Mutating a helical minibinder against YceI

The target was the polyisoprenoid-binding protein YceI from Bacteroidota, possibly just one domain of it: METQTATATTWSIDPTHSDIQFKVKHLVISTVTGSFGQYEGQVETIGDDFADAKISFSADINSISTGQEQRDGHLKSAEFFDAEQFPKLTFVSTSMTKTGDDTYSLTGDLTIHGVTKPVTLKVEHGGQMVDFYGQTKAGFEAAGTIKRKEFGLTWDGVTEAGGVVVSDDVKLVLNVQLTKQA

The starting design was a 65-residue minibinder: QKLIMMIIEDMEYLQERLEALEEEEDDDDDDDEEGKARRRRRRIMRKMARRYMQELEELYKELMQ

Modelled complex:
């Protein structure tokens, strides 16, 4: 008797075709965009859509890039992420609810800097295609906002840096492609 | 030689796909939820196709060195 359900599918995040970004307001009118260059994730689906999917994700804090080496070094330091003590950002889903034809509300436990808080993301599914190598790929956009100080990331711009306040709001901007696993 | 032809064929397919998605958007003026969903799907699919096109263009460039 086959024990496999026809509805169970495992997907892996495709880091070559995904962008895991965050955006923070700086200097009133400017925005600092950062990204993580090393990450992995798994999505387990039940059925034909992504409702009730189980999602796990991990990103290396040391892979952070904002386009300026000094800022990147500071973000990794004990004044901010403290990558030596807390090398990973993790997310583990607690619910994935369909909110429209191709939209979902994804809630899960986000851990940054040793602090775990629930976060909710708005997820939009674009569809599927087969890539050059014959792999089935699914495309998504996801967004949400977190408060960095709730995770203990409380550093603010100081007068030496021009006295400009860095926003507590961090916008998460995710462009994700998943590859269906065999 | 065969690999280069496969790359060209996939690039042509992706270009036709992108042009078809652009034609659908030009003709789509619905503001209801179904129309919004179609525009959203097209936006995300165009991004996927453009990234694959870029990857193939880079591979083609490397093979022609």
């Amino acid at each position: 008797m086959e024990t496999q359900t026809a509805t169970a599918t495992t997907w892996s995040i495709d880091p070559t075709h995904s962008d895991i970004q965050f955006k923070v307001k700086h200097l009133v009118i400017s925005t600092v965009t950062g990204s993580f260059g090393q990450y992995e994730g798994q999505v387990e689906t039940i059925g034909d859509d992504f409702a009730d999917a189980k999602i796990s994700f991990s990103a290396d804090i040391n892979s952070i890039s904002t386009g300026q080496e000094q800022r990147d070094g500071h973000l990794k330091s004990a004044e901010f992420f403290d990558a030596e003590q807390f090398p990973k950002l993790t997310f583990v889903s607690t619910s994935m609810t369909k909110t429209g034809d191709d939209t979902y509300s994804l809630t899960g436990d986000l851990t940054i800097h040793g602090v775990t808080k629930p976060v909710t993301l708005k997820v939009e599914h674009g569809g599927q295609m087969v890539d050059f190598y014959g792999q089935t790929k699914a495309g998504f956009e996801a967004a949400g906002t977190i408060k960095r100080k709730e995770f203990g990331l409380t550093w603010d711009g100081v007068t030496e840096a021009g006295g400009v306040v860095v926003s507590d709001d961090v916008k998460l901007v995710l462009n994700v492609q998943l590859t269906k696993q065999a | 030689q065969k690999l280069i032809m496969m790359i060209i064929e996939d690039m042509e397919y992706l270009q036709e796909r992108l042009e078809a998605l652009e034609e659908e958007e030009d003709d789509d003026d619905d503001d209801d939820e179904e129309g919004k969903a179609r525009r959203r799907r097209r936006r995300i699919m165009r991004k996927m196709a453009r990234r694959y096109m870029q990857e193939l263009e880079e591979l083609y460039k490397e093979l022609m060195q």

The site was a face of the target's beta sheet, including Gly126, Gly127, Met129 and Gly139, bordered by Glu124, Glu141 and Gln177, with His17 and Phe132 on loops. The binder laid its second helix across the sheet, while its first helix reached Phe132. Every structure and outcome here was computed, with a model's assessment of the interface standing in for an experiment.

We begin with M6Y and R51Y. The binder's Met6 had rested on the target's Phe132, while Arg51 lay against His17, hydrogen-bonded to its backbone and formed a salt bridge with Asp19. In this mutant, the predicted hold on the target was weaker. The model could not place the binder reliably. Tyrosine may have been too bulky at either position, but the two effects could not be separated.

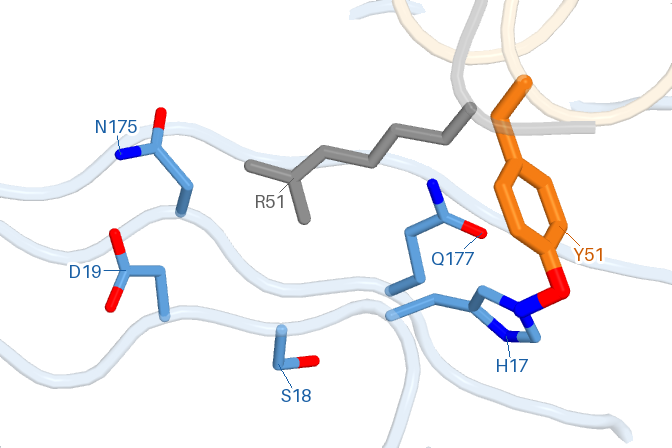
R51Y near the target's His17, Asp19 and Gln177, with the old side chain gray, the new one orange and target residues blue. In every panel, a dashed line is a polar contact in that particular model; the description keeps to bonds found in a majority of the models.

The next mutant combined I44D and M48T. The binder's Ile44 had covered the target's Glu124, Gly126, Gly139 and Glu141, and Met48 had stretched over Met129, Lys137, Ala138, Gly139 and Gln177. The model expected binding to fall. No dependable complex emerged. Glycines leave a sheet's backbone exposed for nonpolar side chains to cover; threonine probably covered less, and aspartate would have brought negative charge between glutamates.

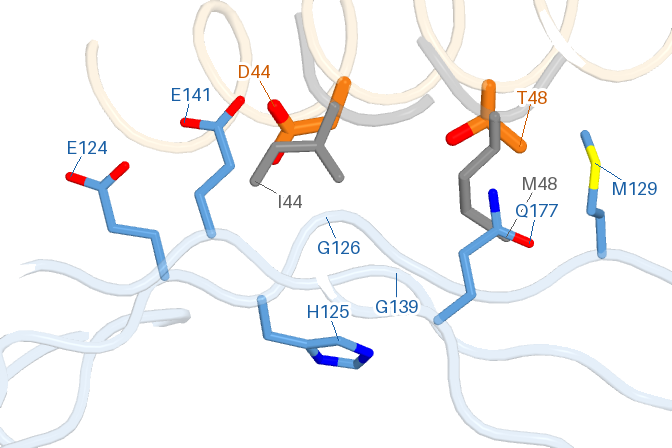
I44D and M48T, laid onto the earlier design's pose, with the target's Glu124, Gly126, Met129, Gly139 and Glu141.

K47H came with R51N. The binder's Lys47 had a salt bridge to the target's Glu141 and a hydrogen bond to Asn175, and Arg51 engaged His17 and Asp19. Per the model, binding moved neither up nor down to speak of. His47 just grazed Gln177, and Asn51 still leaned on His17. Elsewhere, the binder's Leu59 reached Phe132, while its Tyr52 lost the His17 contact and the hydrogen bond to Gln177. Both salt bridges seemed dispensable here, though the mutant was not kept.

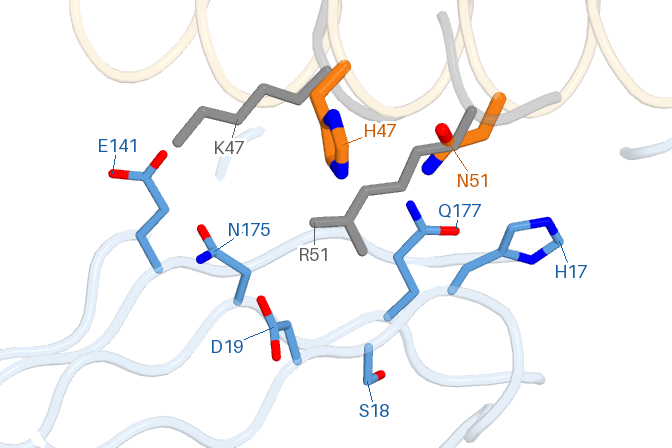
K47H and R51N with the target's His17, Asp19, Glu141 and Gln177.

K47R and M48Y altered the binder's lysine beside the target's Glu141 and Asn175, and its methionine lying between Met129 and Gln177. The predicted grip loosened, and the binder's position became uncertain. Arginine preserved the charge, so a rigid ring crowding the sheet at position 48 was the likelier cause, although neither mutation was isolated.

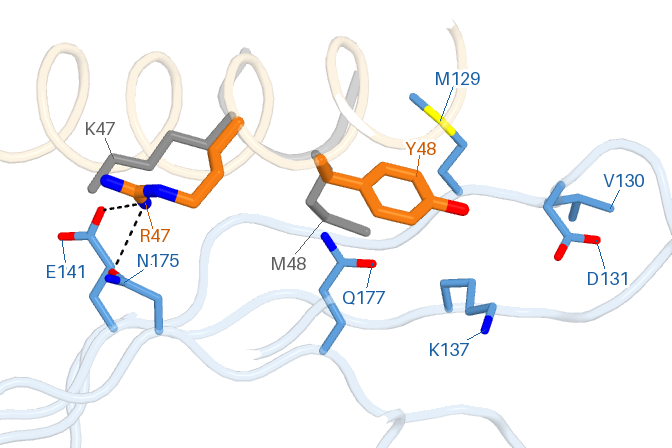
K47R and M48Y with the target's Met129, Lys137, Glu141 and Asn175.

M45F was made alone, at a binder methionine that lay on the target's Gly126, Gly127 and Met129. The modelled hold was weaker, with no trustworthy arrangement of the two chains. Both side chains are hydrophobic, so shape presumably mattered: methionine can bend along a shallow surface where a phenyl ring cannot.

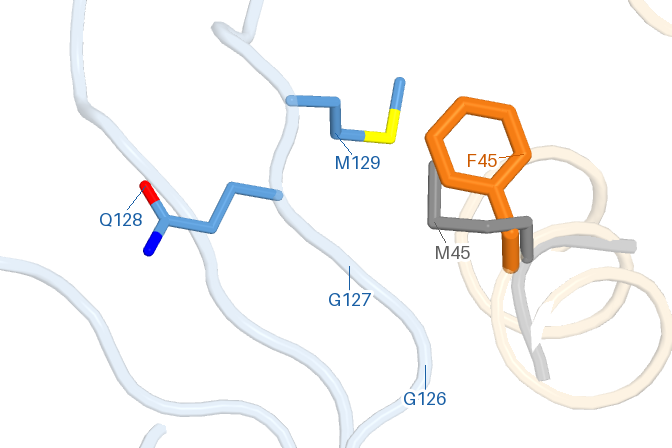
M45F over the target's Gly126, Gly127 and Met129.

K47L replaced the binder's lysine that bonded to the target's Glu141 and Asn175. The model expected binding to fall, and offered no convincing placement. Since histidine had been tolerated here alongside R51N, lost charge seemed an incomplete explanation. More plausibly, these polar surroundings suited a side chain capable of hydrogen bonding.

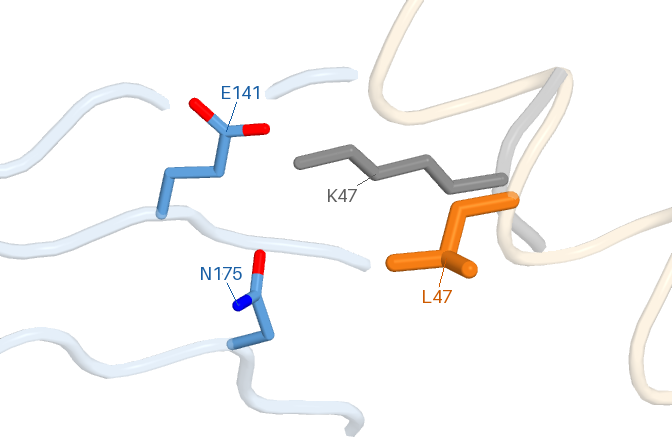
K47L beside the target's Glu141 and Asn175.

M6R was paired with R42L. The binder's Met6 touched the target's Phe132, while Arg42 had no lasting partner on the target. Per the model, binding moved upward, and this mutant became the running best. Arg6 still lay on Phe132 and Leu42 stayed clear of the target, so the contacts did not explain the gain. Arginine can stack on an aromatic ring, and leucine might have steadied an arginine-rich helix, but neither could be credited alone.

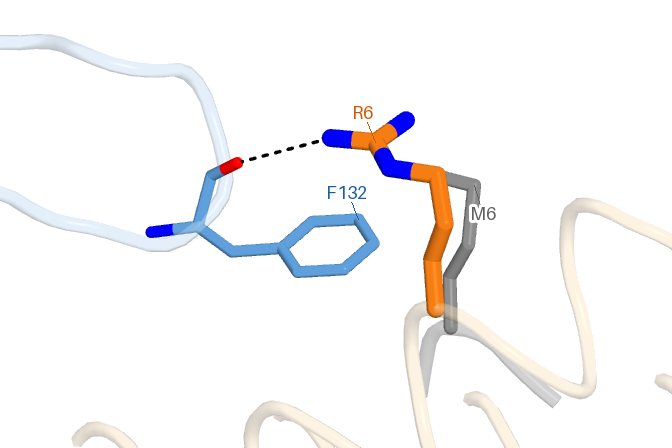
M6R next to the target's Phe132.

On that background came R6Y and I44V. The binder's Arg6 sat on the target's Phe132, and Ile44 on the sheet around Gly126 and Gly139. The predicted grip loosened sharply, leaving no reliable bound structure. Valine, a carbon smaller, may have left a gap over the glycines, but Tyr6 had also featured in an earlier loss and could have been responsible.

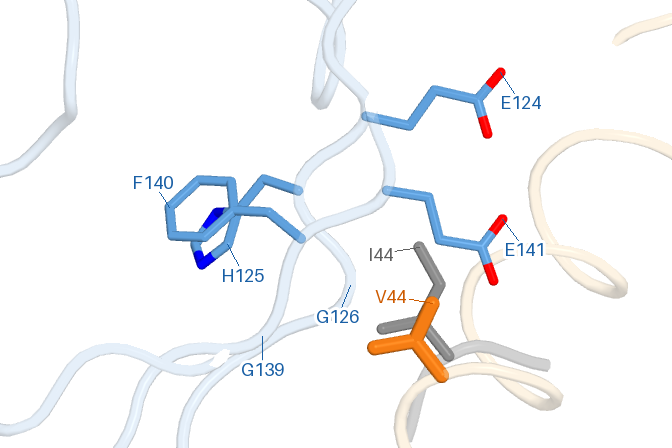
I44V with the target's Glu124, Gly126, Gly139 and Glu141.

R6I and E55L changed the binder's arginine on the target's Phe132 and its glutamate hydrogen-bonded to His17. The computed hold was far weaker, and the model could not settle on a complex. Leucine cannot accept a hydrogen bond from histidine, and isoleucine lacks arginine's reach; either might have mattered.

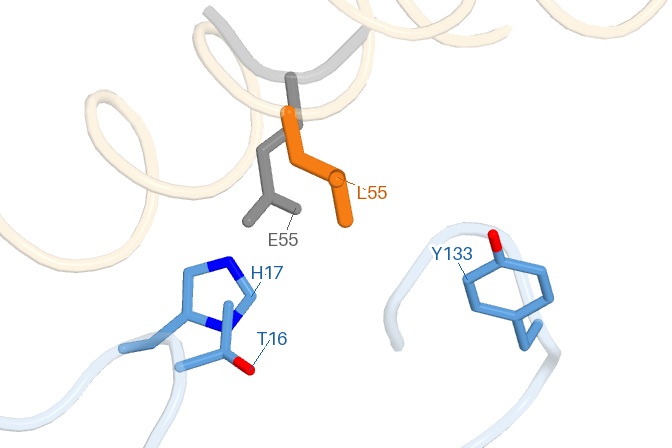
E55L near the target's Thr16, His17 and Tyr133.

R6W was joined by Y52N. The binder's Arg6 met the target's Phe132, while Tyr52 nestled among His17, Met129, Lys137 and Gln177 and hydrogen-bonded to that glutamine. The model expected binding to fall steeply. It found no credible docking. Asparagine was probably too short to replace both ring and hydroxyl, though the large tryptophan may have contributed.

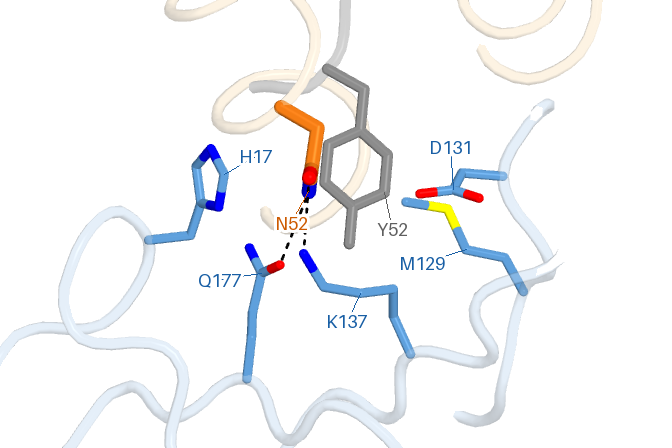
Y52N with the target's His17, Met129, Lys137 and Gln177.

Next were R17K and M45N. The binder's Arg17 only brushed the target's Met129, whereas Met45 lay against Gly126, Gly127 and Met129. Per the model, binding moved far downward, and the binder had no well-defined position. R17K was a mild change at a marginal contact, so suspicion fell on Asn45, short and polar where a flexible nonpolar chain had been.

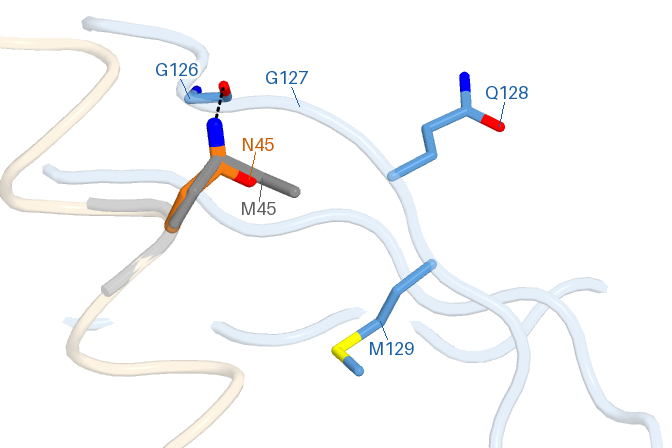
M45N over the target's Gly126, Gly127 and Met129.

L14P and I44N changed a binder leucine that skimmed the target's Met129 and the isoleucine covering Gly126 and Gly139. The predicted grip loosened greatly, with no dependable pose. Proline could have broken the first helix, and asparagine could have buried an unsatisfied amide against the sheet. Either would have been a plausible cause.

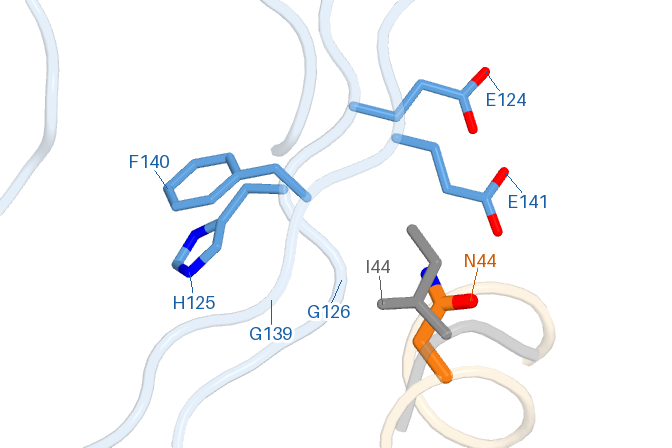
I44N with the target's Glu124, Gly126, Gly139 and Glu141.

Y52R stood alone, replacing the binder's tyrosine that touched the target's His17, Met129 and Lys137 and hydrogen-bonded to Gln177. The predicted hold was weaker. Arg52 made only glancing contact with His17 and Asp131, and the other interactions were gone. Length and polarity apparently could not substitute for a ring that filled the space and positioned a hydroxyl.

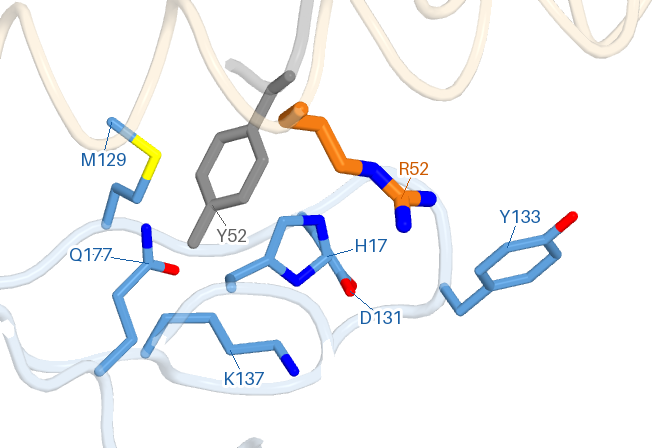
Y52R with the target's His17, Met129, Asp131, Lys137 and Gln177.

R40K came with A49R. The binder's Arg40 formed a salt bridge with the target's Glu124, and Ala49 sat against Met129. The model expected binding to fall a long way, and could not seat the binder with any certainty. Lysine retained the charge, so a likelier explanation was that arginine had no room in alanine's place, though this was not tested separately.

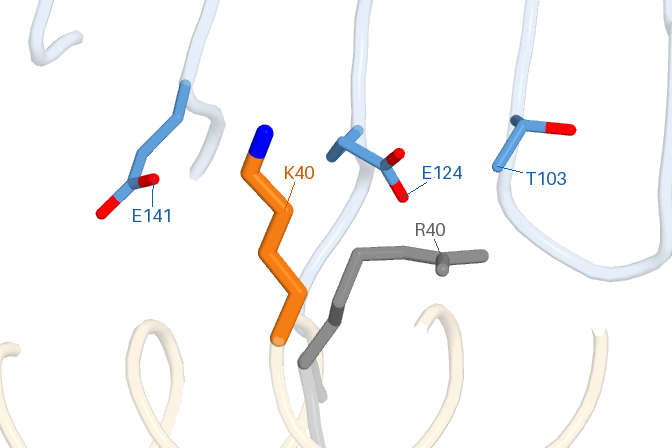
R40K near the target's Thr103, Glu124 and Glu141.

D10F changed only the binder's aspartate lying against the target's Phe132. Per the model, binding moved upward, and the mutant became the running best. Phe10 contacted both Phe132 and Asp131. An aromatic ring was probably a better neighbor for the target's phenylalanine, and the swap also removed a negative charge near Asp131.

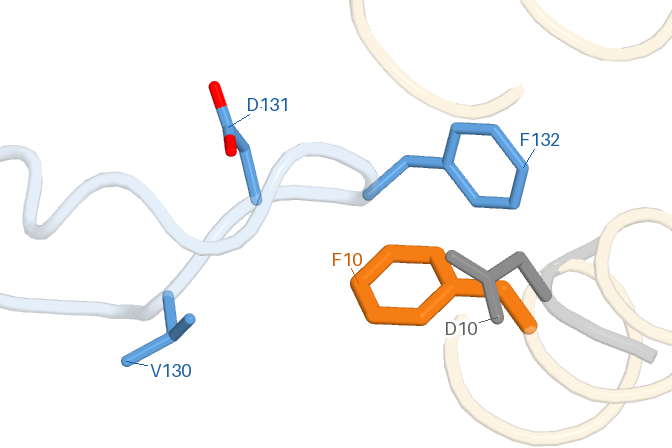
D10F beside the target's Val130, Asp131 and Phe132.

R51D and E55D followed. The binder's Arg51 engaged the target's His17 and Asp19, and Glu55 touched and hydrogen-bonded to His17. The predicted grip tightened, making this the running best. Asp51 lay against His17 and hydrogen-bonded to Gln177, while Asp55 kept the bond to His17. The binder's Lys47 left Glu141 and Asn175 for the backbone of His17, its Ile44 added a contact with Phe140, and its Ala49 touched Met129. The shorter side chains may have let the helix settle more snugly, but the credit belonged to the pair.

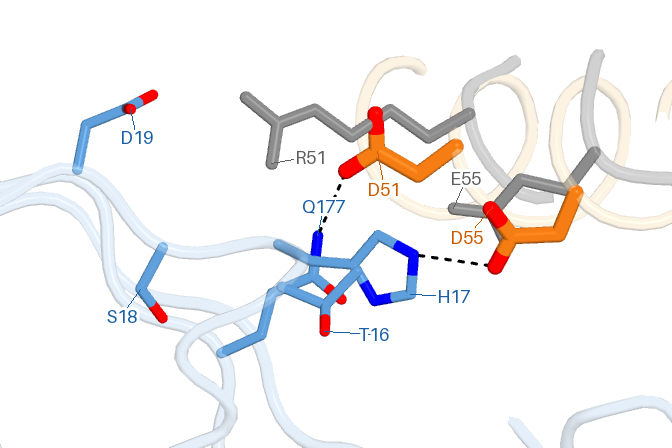
R51D and E55D with the target's His17, Asp19 and Gln177.

E12A was then combined with M45F. The binder's Glu12 made no consistent contact, while Met45 still covered the target's Gly126, Gly127 and Met129. The modelled hold was much weaker. Ala12 stayed off the target, and Phe45 left the glycines and scarcely reached Met129. The binder's Ala49 lost Met129 too, although its Arg43 gained a salt bridge to Glu124 and its Lys47 met Asn175. As when M45F was tried alone, the ring seemed a poor fit.

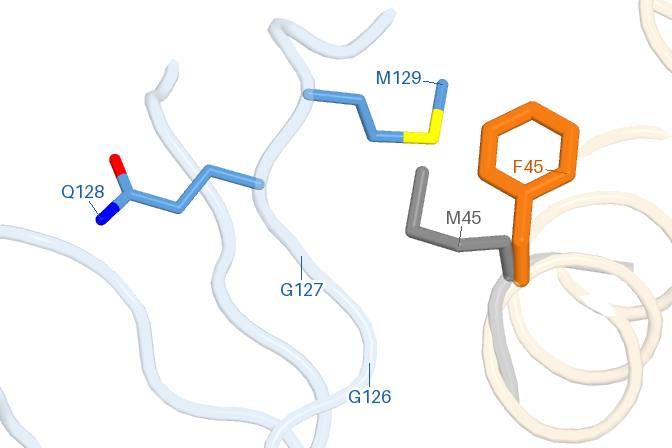
M45F with the target's Gly126, Gly127, Gln128 and Met129.

I4Q was paired with K47R. The binder's Ile4 had no stable contact, and Lys47 hydrogen-bonded to the backbone of the target's His17. The model expected binding to hold about level, and the running best stayed. Gln4 remained away from the target, while Arg47 traded the backbone bond for contact with Asn175. This tolerance suggested that M48Y had driven the earlier loss involving K47R, though the background differed.

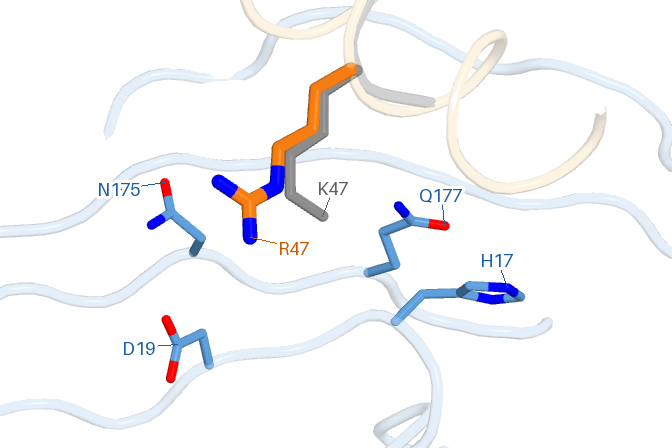
K47R with the target's His17, Asp19, Asn175 and Gln177.

The best design overall carried M6R, D10F, R42L, R51D and E55D, and was predicted to bind far better than the start, with a confidently modelled interface: QKLIMRIIEFMEYLQERLEALEEEEDDDDDDDEEGKARRRRLRIMRKMARDYMQDLEELYKELMQ

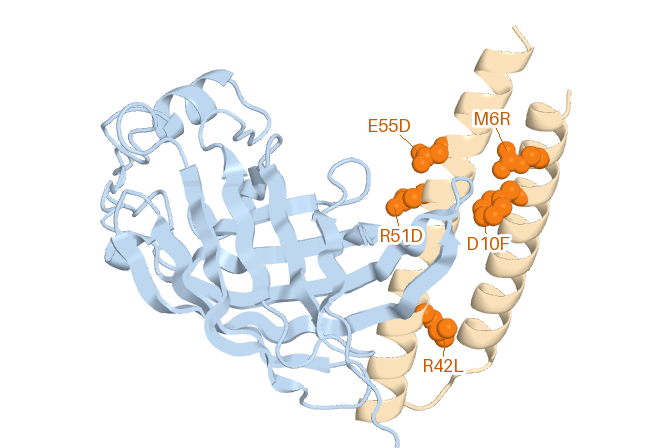
The whole final complex, with the target pale blue, the binder pale orange and the side chains that differ from the start as orange spheres.

What did this target want? The predictions favored a nonpolar core of binder Ile44, Met45 and Met48 over the target's glycine-rich sheet and Met129, with a small Ala49 beside them and Tyr52 supplying a ring and a hydrogen bond to Gln177. Single mutations supported Met45 and Tyr52 directly; the case for the others rested on paired changes.

At the target's Phe132, the predictions favored an aromatic residue at binder position 10, with arginine at 6, which had arrived together with Leu42. Near His17 and Gln177, they favored short hydrogen-bond acceptors, aspartate at both 51 and 55. Position 47 tolerated several polar side chains. The binder's Arg40, Arg41 and Arg43 paired with the target's Glu124, Asp102 and Glu141, respectively, though their individual worth was untested.

The predictions argued against phenylalanine at 45, leucine at 47 and arginine at 52. Less directly, they warned against shorter or polar residues in the core, bulk at 48 or 49, aromatic residues or isoleucine at 6, leucine at 55 and proline in the first helix.